Scientist: Which surface does this 86-residue minibinder cover on its target, PTS sugar transporter subunit IIA from unclassified Elusimicrobiota?

Target: MGMKISDYLKEDIICLDLKSTSKKDVIEELGSIIKNSKEVTDYEMFISDVMEREKLSTTGVGDGVALPHARTNAVSKFVVAFGRSKKEVNFNSIDKKKVNLIFLMGTPKNETLDLYLVLLAHLTRLLRKEDFRQLLLKAERPSEVIKAFKDIEV

Starting binder: DEEEEKFEILLSILIKAGKYIEQHGSDFDDQIYEFAVEAARALEELTLDDFQELESVLDEAMEKGMSPEEMLEALRKKLEELKKSQ

In silico complex, binder last:
Amino acid sequence: MGMKISDYLKEDIICLDLKSTSKKDVIEELGSIIKNSKEVTDYEMFISDVMEREKLSTTGVGDGVALPHARTNAVSKFVVAFGRSKKEVNFNSIDKKKVNLIFLMGTPKNETLDLYLVLLAHLTRLLRKEDFRQLLLKAERPSEVIKAFKDIEV
Amino acid sequence: DEEEEKFEILLSILIKAGKYIEQHGSDFDDQIYEFAVEAARALEELTLDDFQELESVLDEAMEKGMSPEEMLEALRKKLEELKKSQ
């Protein structure tokens, strides 16, 4: 069974016009999209755990991409939110470049790590492809983002 | 904490292996995902040093120019050896 990001994407967890330009504010802005989702059982703990994980090392993995994430008791199942910013976000990325594409993720601590590990690695692999990043940067609607993931994950 | 460090090593292995596979013209392989599943399930049984050895096997395979298939086999064999030495 292949792990596909498109299986977890819905239009209501996609924001194509993030306003924030700092790491903390972007994580909070993007988190607000899934704040009331039933899978998020403690929003403040979720954001706090993501920020604590980020202190260990940046999740700005390069090429304008950041993957803020946490293993946390604040979610009951895997959650994801995707955000794009037309503004450059300061994420202290490993290549020292600003970020425009952000994937915020959380998984319960009581879930096996294999799903989470594989999804993070898989997402990073897709986002290394410049043509794919350009599709996400140019998308005008959330449905176009979902289609881009579905097409590349065939 | 030690569990988090092991998780980060596994993530590093998967990211490096994925990059290597793409550089050699191959599609992302279901076998690297299966390796990740097996290694993640061993987090409680294996030591931090064991996971560092796994990363060293990957690094050496890449340095020697092994094929993606040979690299994955080396990783899988090393994981099985480490599990048996429990």

Colleague: Two binder helices cover a largely hydrophobic helical patch, including the target's Leu113, Leu117, Leu120 and Ala121, bordered by its Arg53, Arg71, Arg125 and Arg128. Every structure and binding effect we discuss is computed, not measured.

Scientist: Is E22R+V37L deleterious to binding?

Colleague: Yes, it is predicted to be. Binder Glu22 forms a salt bridge with target Arg128, and binder Val37 grazes target Asp114. Charge reversal could cause repulsion, but the mutant cannot be placed reliably, and either substitution may be responsible.

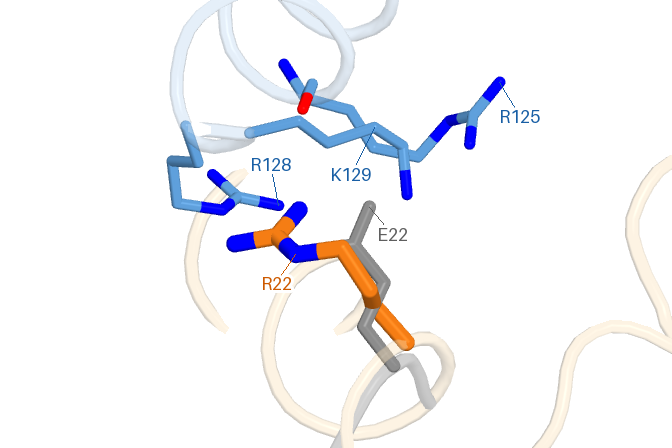
E22R overlaid on the earlier pose near target Arg125, Arg128 and Lys129, with the old side chain gray, the new orange and target residues blue. Dashes in these pictures mark polar contacts in a single prediction; the discussion ignores those that don't recur across predictions.

Scientist: Does E8M+L14M favour binding or disfavour it?

Colleague: The prediction disfavours it. Methionine cannot keep binder Glu8's salt bridge to target Arg53, and may fit target Leu117 and Ala121 differently from binder Leu14. With the pose uncertain, the cause stays open.

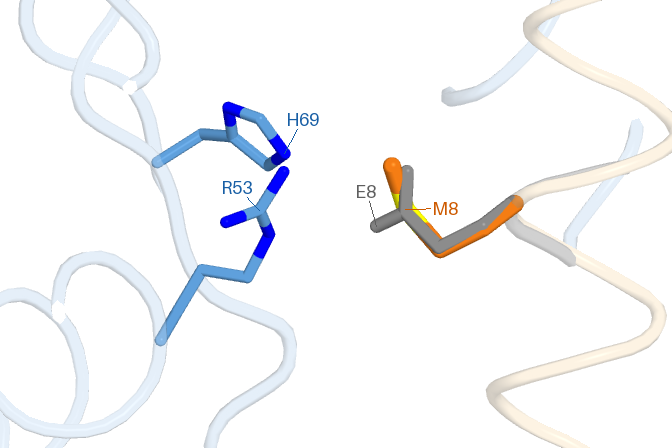
E8M overlaid on the earlier pose, near target Arg53 and His69.

Scientist: Would E22Q+A36S bind any differently from the starting design?

Colleague: Essentially no differently, as modelled, so it is not kept. Binder Gln22 loses the bridge to target Arg128, while binder Ser36 only brushes target Leu117 and Ala121. Two other salt bridges also disappear, suggesting these pairings are dispensable here.

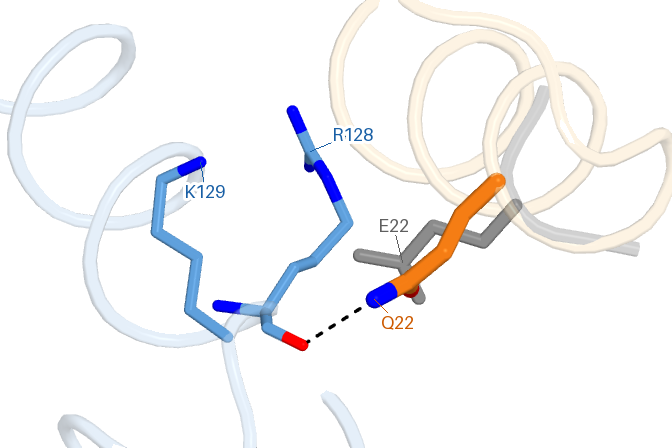
E22Q near target Arg128 and Lys129, with the old binder overlaid on the new pose.

Scientist: Does E8H+A36L weaken or strengthen binding?

Colleague: It weakens predicted binding. The binder gives up the charge facing target Arg53 and adds bulk beside target Leu117, but no dependable pose emerges to show which matters.

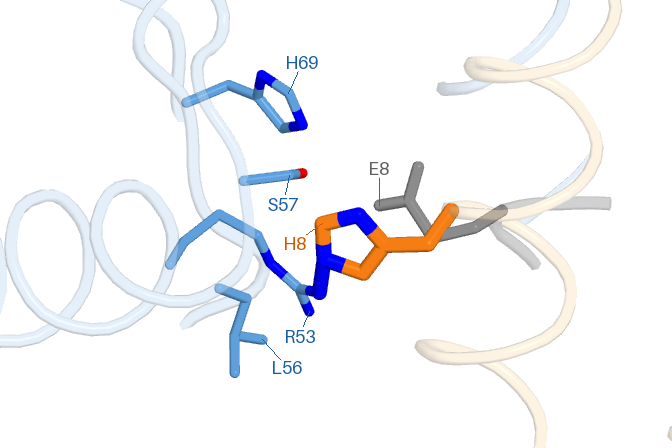
E8H near target Arg53, Leu56, Ser57 and His69.

Scientist: What does L10G+K19V do to the strength of the complex?

Colleague: It greatly strengthens the modelled complex, becoming the best design so far. Binder Leu10 rests against target Leu117, which glycine hardly reaches. Binder Lys19 grazes target Arg128, whereas valine meets target Ile94, as binder Ile15 now does. Less bulk and a new hydrophobic contact may let the helix resettle, though neither substitution earns the credit alone.

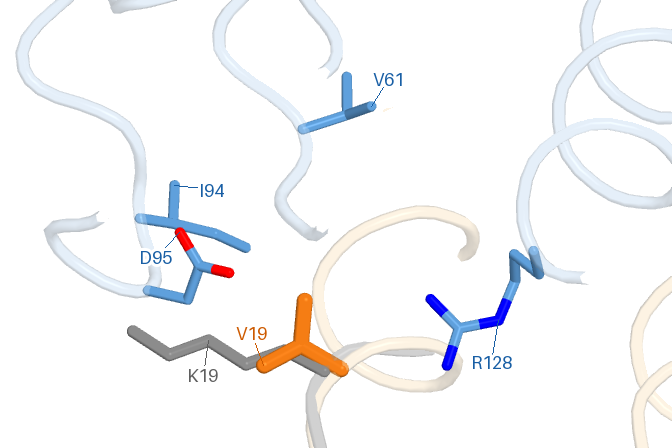
K19V near target Val61, Ile94, Asp95 and Arg128, with the old binder overlaid on the new pose.

Scientist: Imagine that design changed only by D29Y+Y33D. How would its affinity compare?

Colleague: Its predicted affinity is far lower. Binder Tyr33 lies across target Ala121, His122 and Arg125; aspartate keeps only Arg125, adding a salt bridge. Binder position 29 switches from target Arg128 to Arg125, and the contacts with target Ile94 vanish. A charge pair may be poor compensation for that packing.

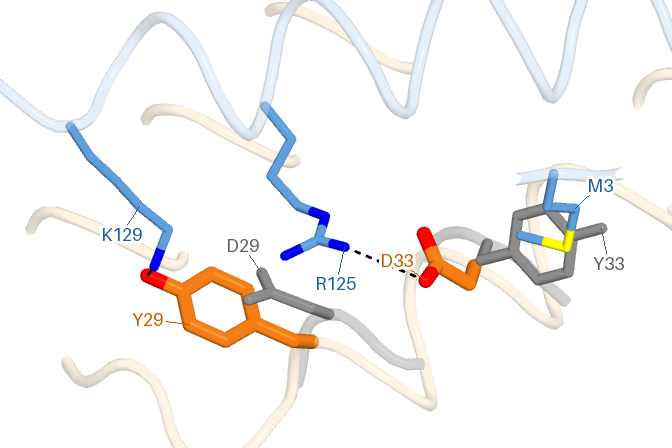
D29Y+Y33D near target Met3, Arg125 and Lys129, with the old binder overlaid on the new pose.

Scientist: Is E3I+L43V harmful to binding?

Colleague: Yes, severely, by prediction. Binder Ile3 engages target Leu113 more than glutamate does, but shortening binder Leu43 keeps that neighbour while losing target Asp114. These modest shifts don't explain so large a drop.

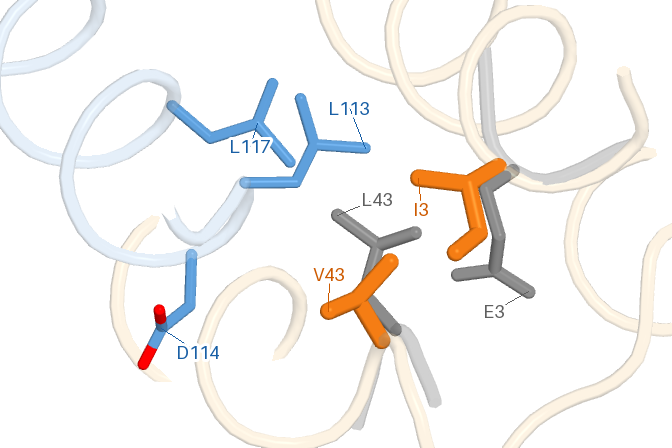
E3I+L43V near target Leu113, Asp114 and Leu117.

Scientist: Is A36I favourable or unfavourable for binding?

Colleague: Favourable in the prediction, and it is carried forward. Binder Ala36 scarcely reaches target Ala121, while isoleucine nestles against both Ala121 and Leu117. The larger hydrophobic side chain probably fills spare room between the helices.

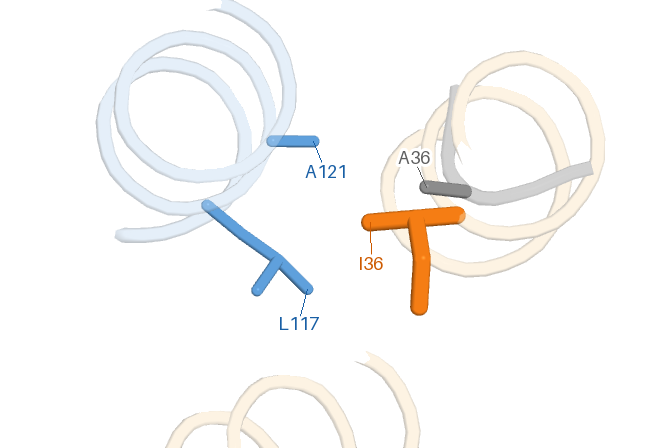
A36I beside target Leu117 and Ala121.

Scientist: Would E3W bind any differently from the best design so far?

Colleague: Yes, it is expected to bind far more weakly. Binder Glu3 skims target Arg71 and Leu113, and tryptophan presses against both, while binder Val19 loses target Asp95. Perhaps an acid near the arginine is worth more than added packing.

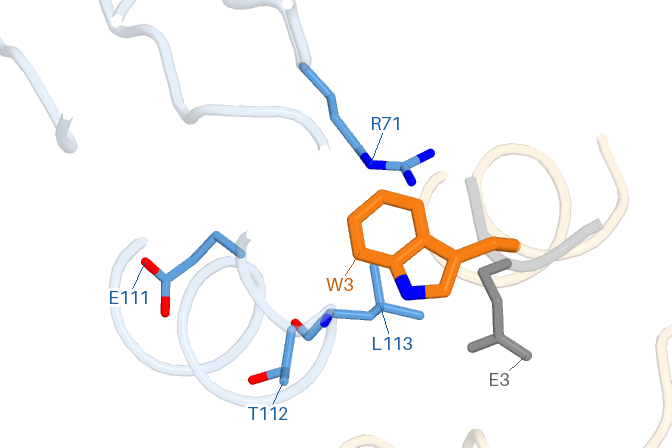
E3W near target Arg71, Glu111, Thr112 and Leu113.

Scientist: Does L14Y+I36T strengthen or weaken binding?

Colleague: It sharply weakens computed binding. Binder Tyr14 retains leucine's contacts with target Ala121 and Thr124, adding hydrogen bonds to the target backbone at Ala121 and Arg125. Binder Thr36, however, loses target Ala121, and contacts with target Ile94, Asp95 and Arg128 are shed elsewhere. The lost packing may outweigh the new bonds.

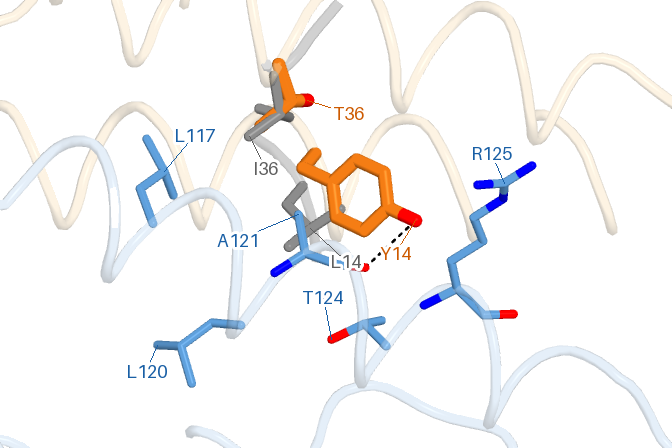
L14Y+I36T near target Leu117, Ala121, Thr124 and Arg125.

Scientist: How does E3H+D30M affect the strength of the complex?

Colleague: The predicted complex is much weaker. Binder His3 loses glutamate's light touch on target Arg71, and binder Met30 trades a salt bridge with target Arg125 for simple packing. Both remove an acid near an arginine, a plausible cost.

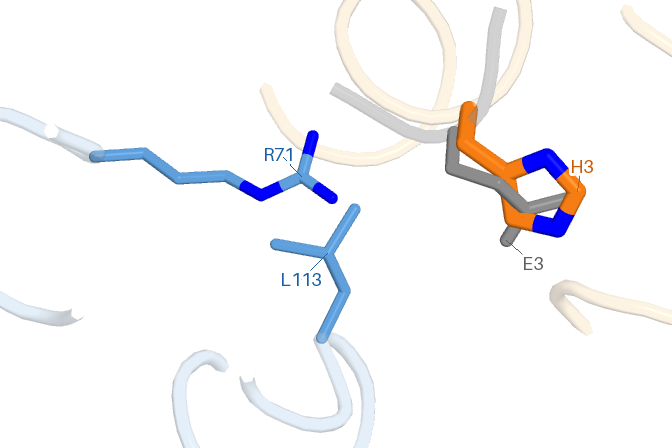
E3H near target Arg71 and Leu113.

Scientist: Suppose the only change is K16F. How would affinity compare?

Colleague: Much lower, as computed. Lysine and phenylalanine at binder position 16 both lean on target Ile94. Binder Glu4 loses contact with target Arg71, but the contacts offer no clear explanation.

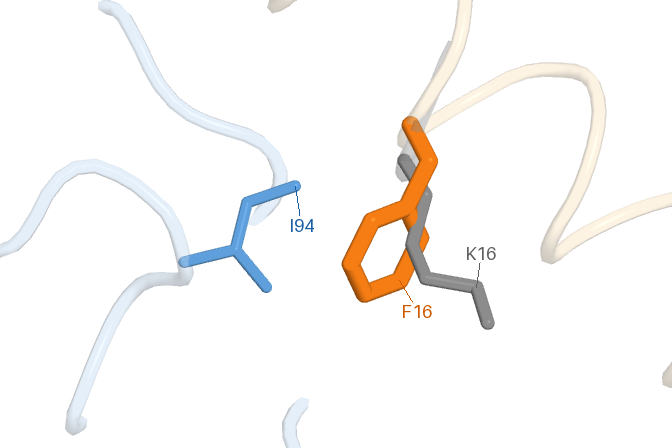
K16F beside target Ile94.

Scientist: Is L43E deleterious?

Colleague: Yes, the predicted loss is large. Binder Leu43 contacts target Leu113 and Asp114; glutamate keeps only Leu113, and binder Leu11 loses target Leu120. A negative charge probably sits poorly beside a leucine and another acid.

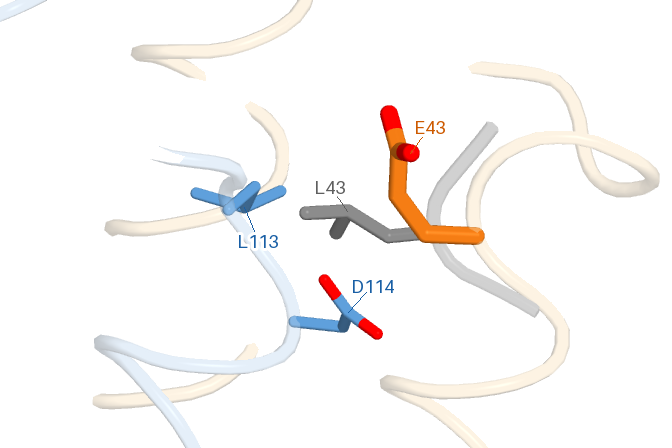
L43E near target Leu113 and Asp114.

Scientist: Does Y33Q+A40Y favour or disfavour binding?

Colleague: It strongly disfavours modelled binding. It removes the binder's ring from target Ala121, His122 and Arg125, and adds one where binder Ala40 already meets target Asp114 and Leu117. Lost packing and crowding are both plausible, but there is no trustworthy pose to check.

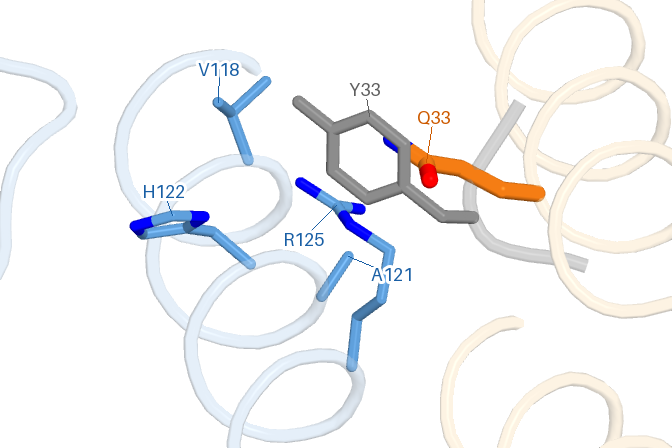
Y33Q near target Val118, Ala121, His122 and Arg125.

Scientist: Would D30E make the binder hold on any differently?

Colleague: Not appreciably, by prediction, so binder Asp30 stays. Either acid forms a salt bridge with target Arg125, whose flexible side chain presumably accommodates the extra length.

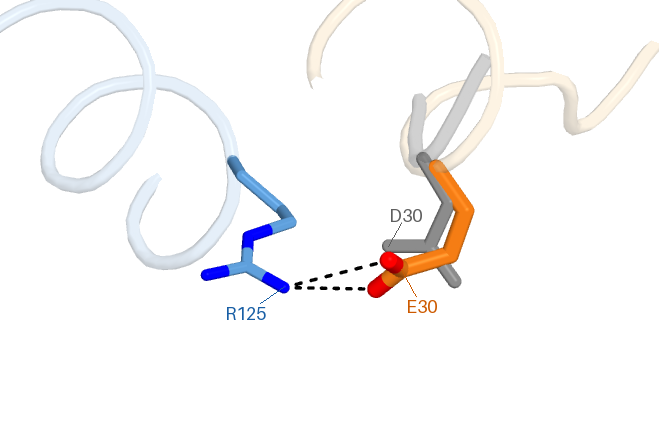
D30E beside target Arg125.

Scientist: Does G10L+E45D weaken or strengthen binding?

Colleague: It greatly weakens predicted binding. Restored binder Leu10 presses on target Leu117, while binder Leu11 leaves target Leu120. Neither acid at binder position 45 has a lasting target contact, so bulk at position 10 is the likelier cause, though it isn't isolated.

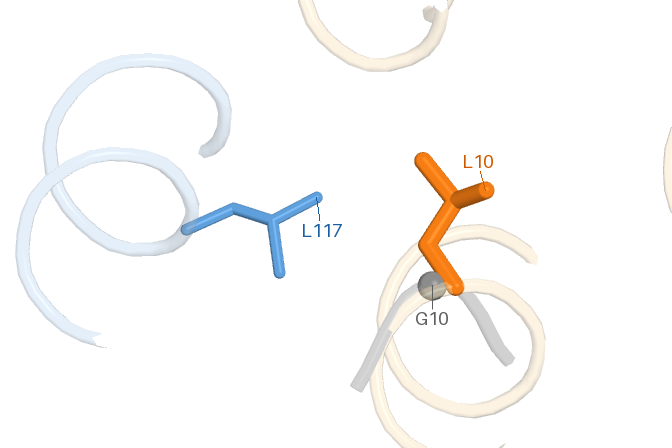
G10L beside target Leu117.

Scientist: What does L14N+D29A do to the complex?

Colleague: It strengthens it in the prediction, giving a new best design so far. Binder Leu14 sits against target Ala121 and Thr124; asparagine instead hydrogen-bonds to target Thr124 and Arg128, with a backbone bond to Arg128 too. Binder Ala29 still contacts that arginine, and binder Asp30 gains a bridge to target Lys129. A small amide may suit this polar edge, although the substitutions' contributions cannot be separated.

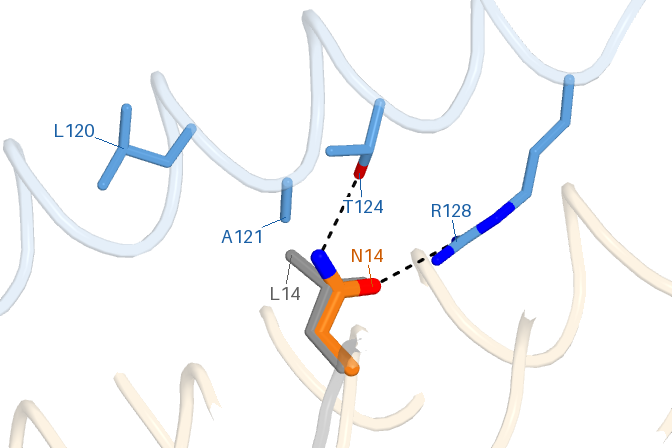
L14N near target Leu120, Ala121, Thr124 and Arg128.

Scientist: Picture that design with just E8L+L11F added. How would its affinity compare?

Colleague: Predicted affinity is roughly unchanged, so the pair is not adopted. Binder Leu8 replaces the salt bridge to target Arg53 with packing, and binder Phe11 reaches target Thr59 and His69 as well as Leu120. Contacts with target Asp63, Ile94 and Lys129 are lost elsewhere, so gains and losses may cancel.

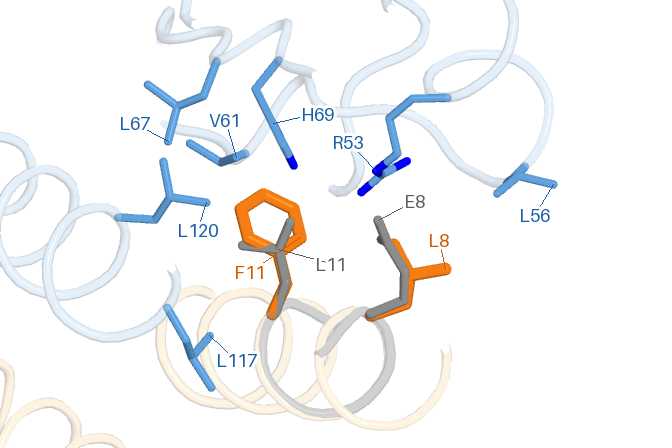
E8L+L11F near target Arg53, His69 and Leu120.

Scientist: Which design is best overall?

Colleague: The one carrying L10G+L14N+K19V+D29A+A36I. It is predicted to bind far better than the start, with a confidently modelled interface.

Its sequence: DEEEEKFEIGLSINIKAGVYIEQHGSDFADQIYEFIVEAARALEELTLDDFQELESVLDEAMEKGMSPEEMLEALRKKLEELKKSQ

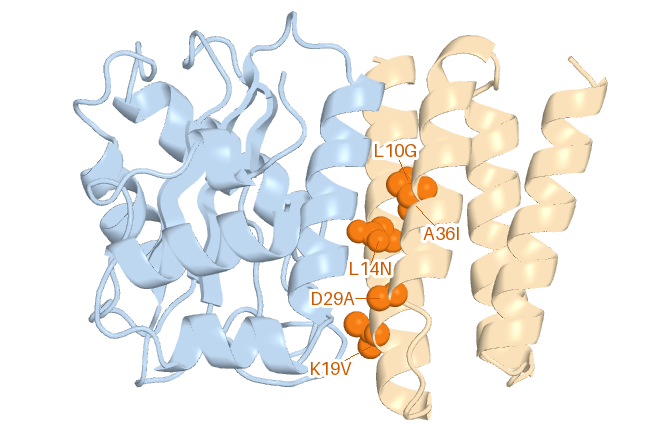
The whole final complex, with the target pale blue, the binder pale orange and side chains that differ from the start as orange spheres.

Scientist: So what does this target want from a binder?

Colleague: The predictions favour a closely fitted hydrophobic centre. Binder Phe7, Leu11 and Ile36 cover the target helix from Leu113 to Ala121, with small residues at binder positions 10 and 40 and the ring of binder Tyr33 reaching target His122 and Arg125. Binder Ile15, Lys16 and Val19 cover the target's Ile94 loop.

Around that centre, they favour polar partners: binder Asn14 for target Thr124 and Arg128, and an acid at binder position 30 for target Arg125. Binder Glu4 and Glu8 pair with target Arg71 and Arg53, though those bridges seem more negotiable.

They argue against tryptophan at binder position 3, phenylalanine at 16 and glutamate at 43. Paired substitutions also suggest avoiding bulk at 10 or 40 and keeping the ring at 33. An added contact is no guarantee of better predicted binding, especially when existing packing is lost along the way.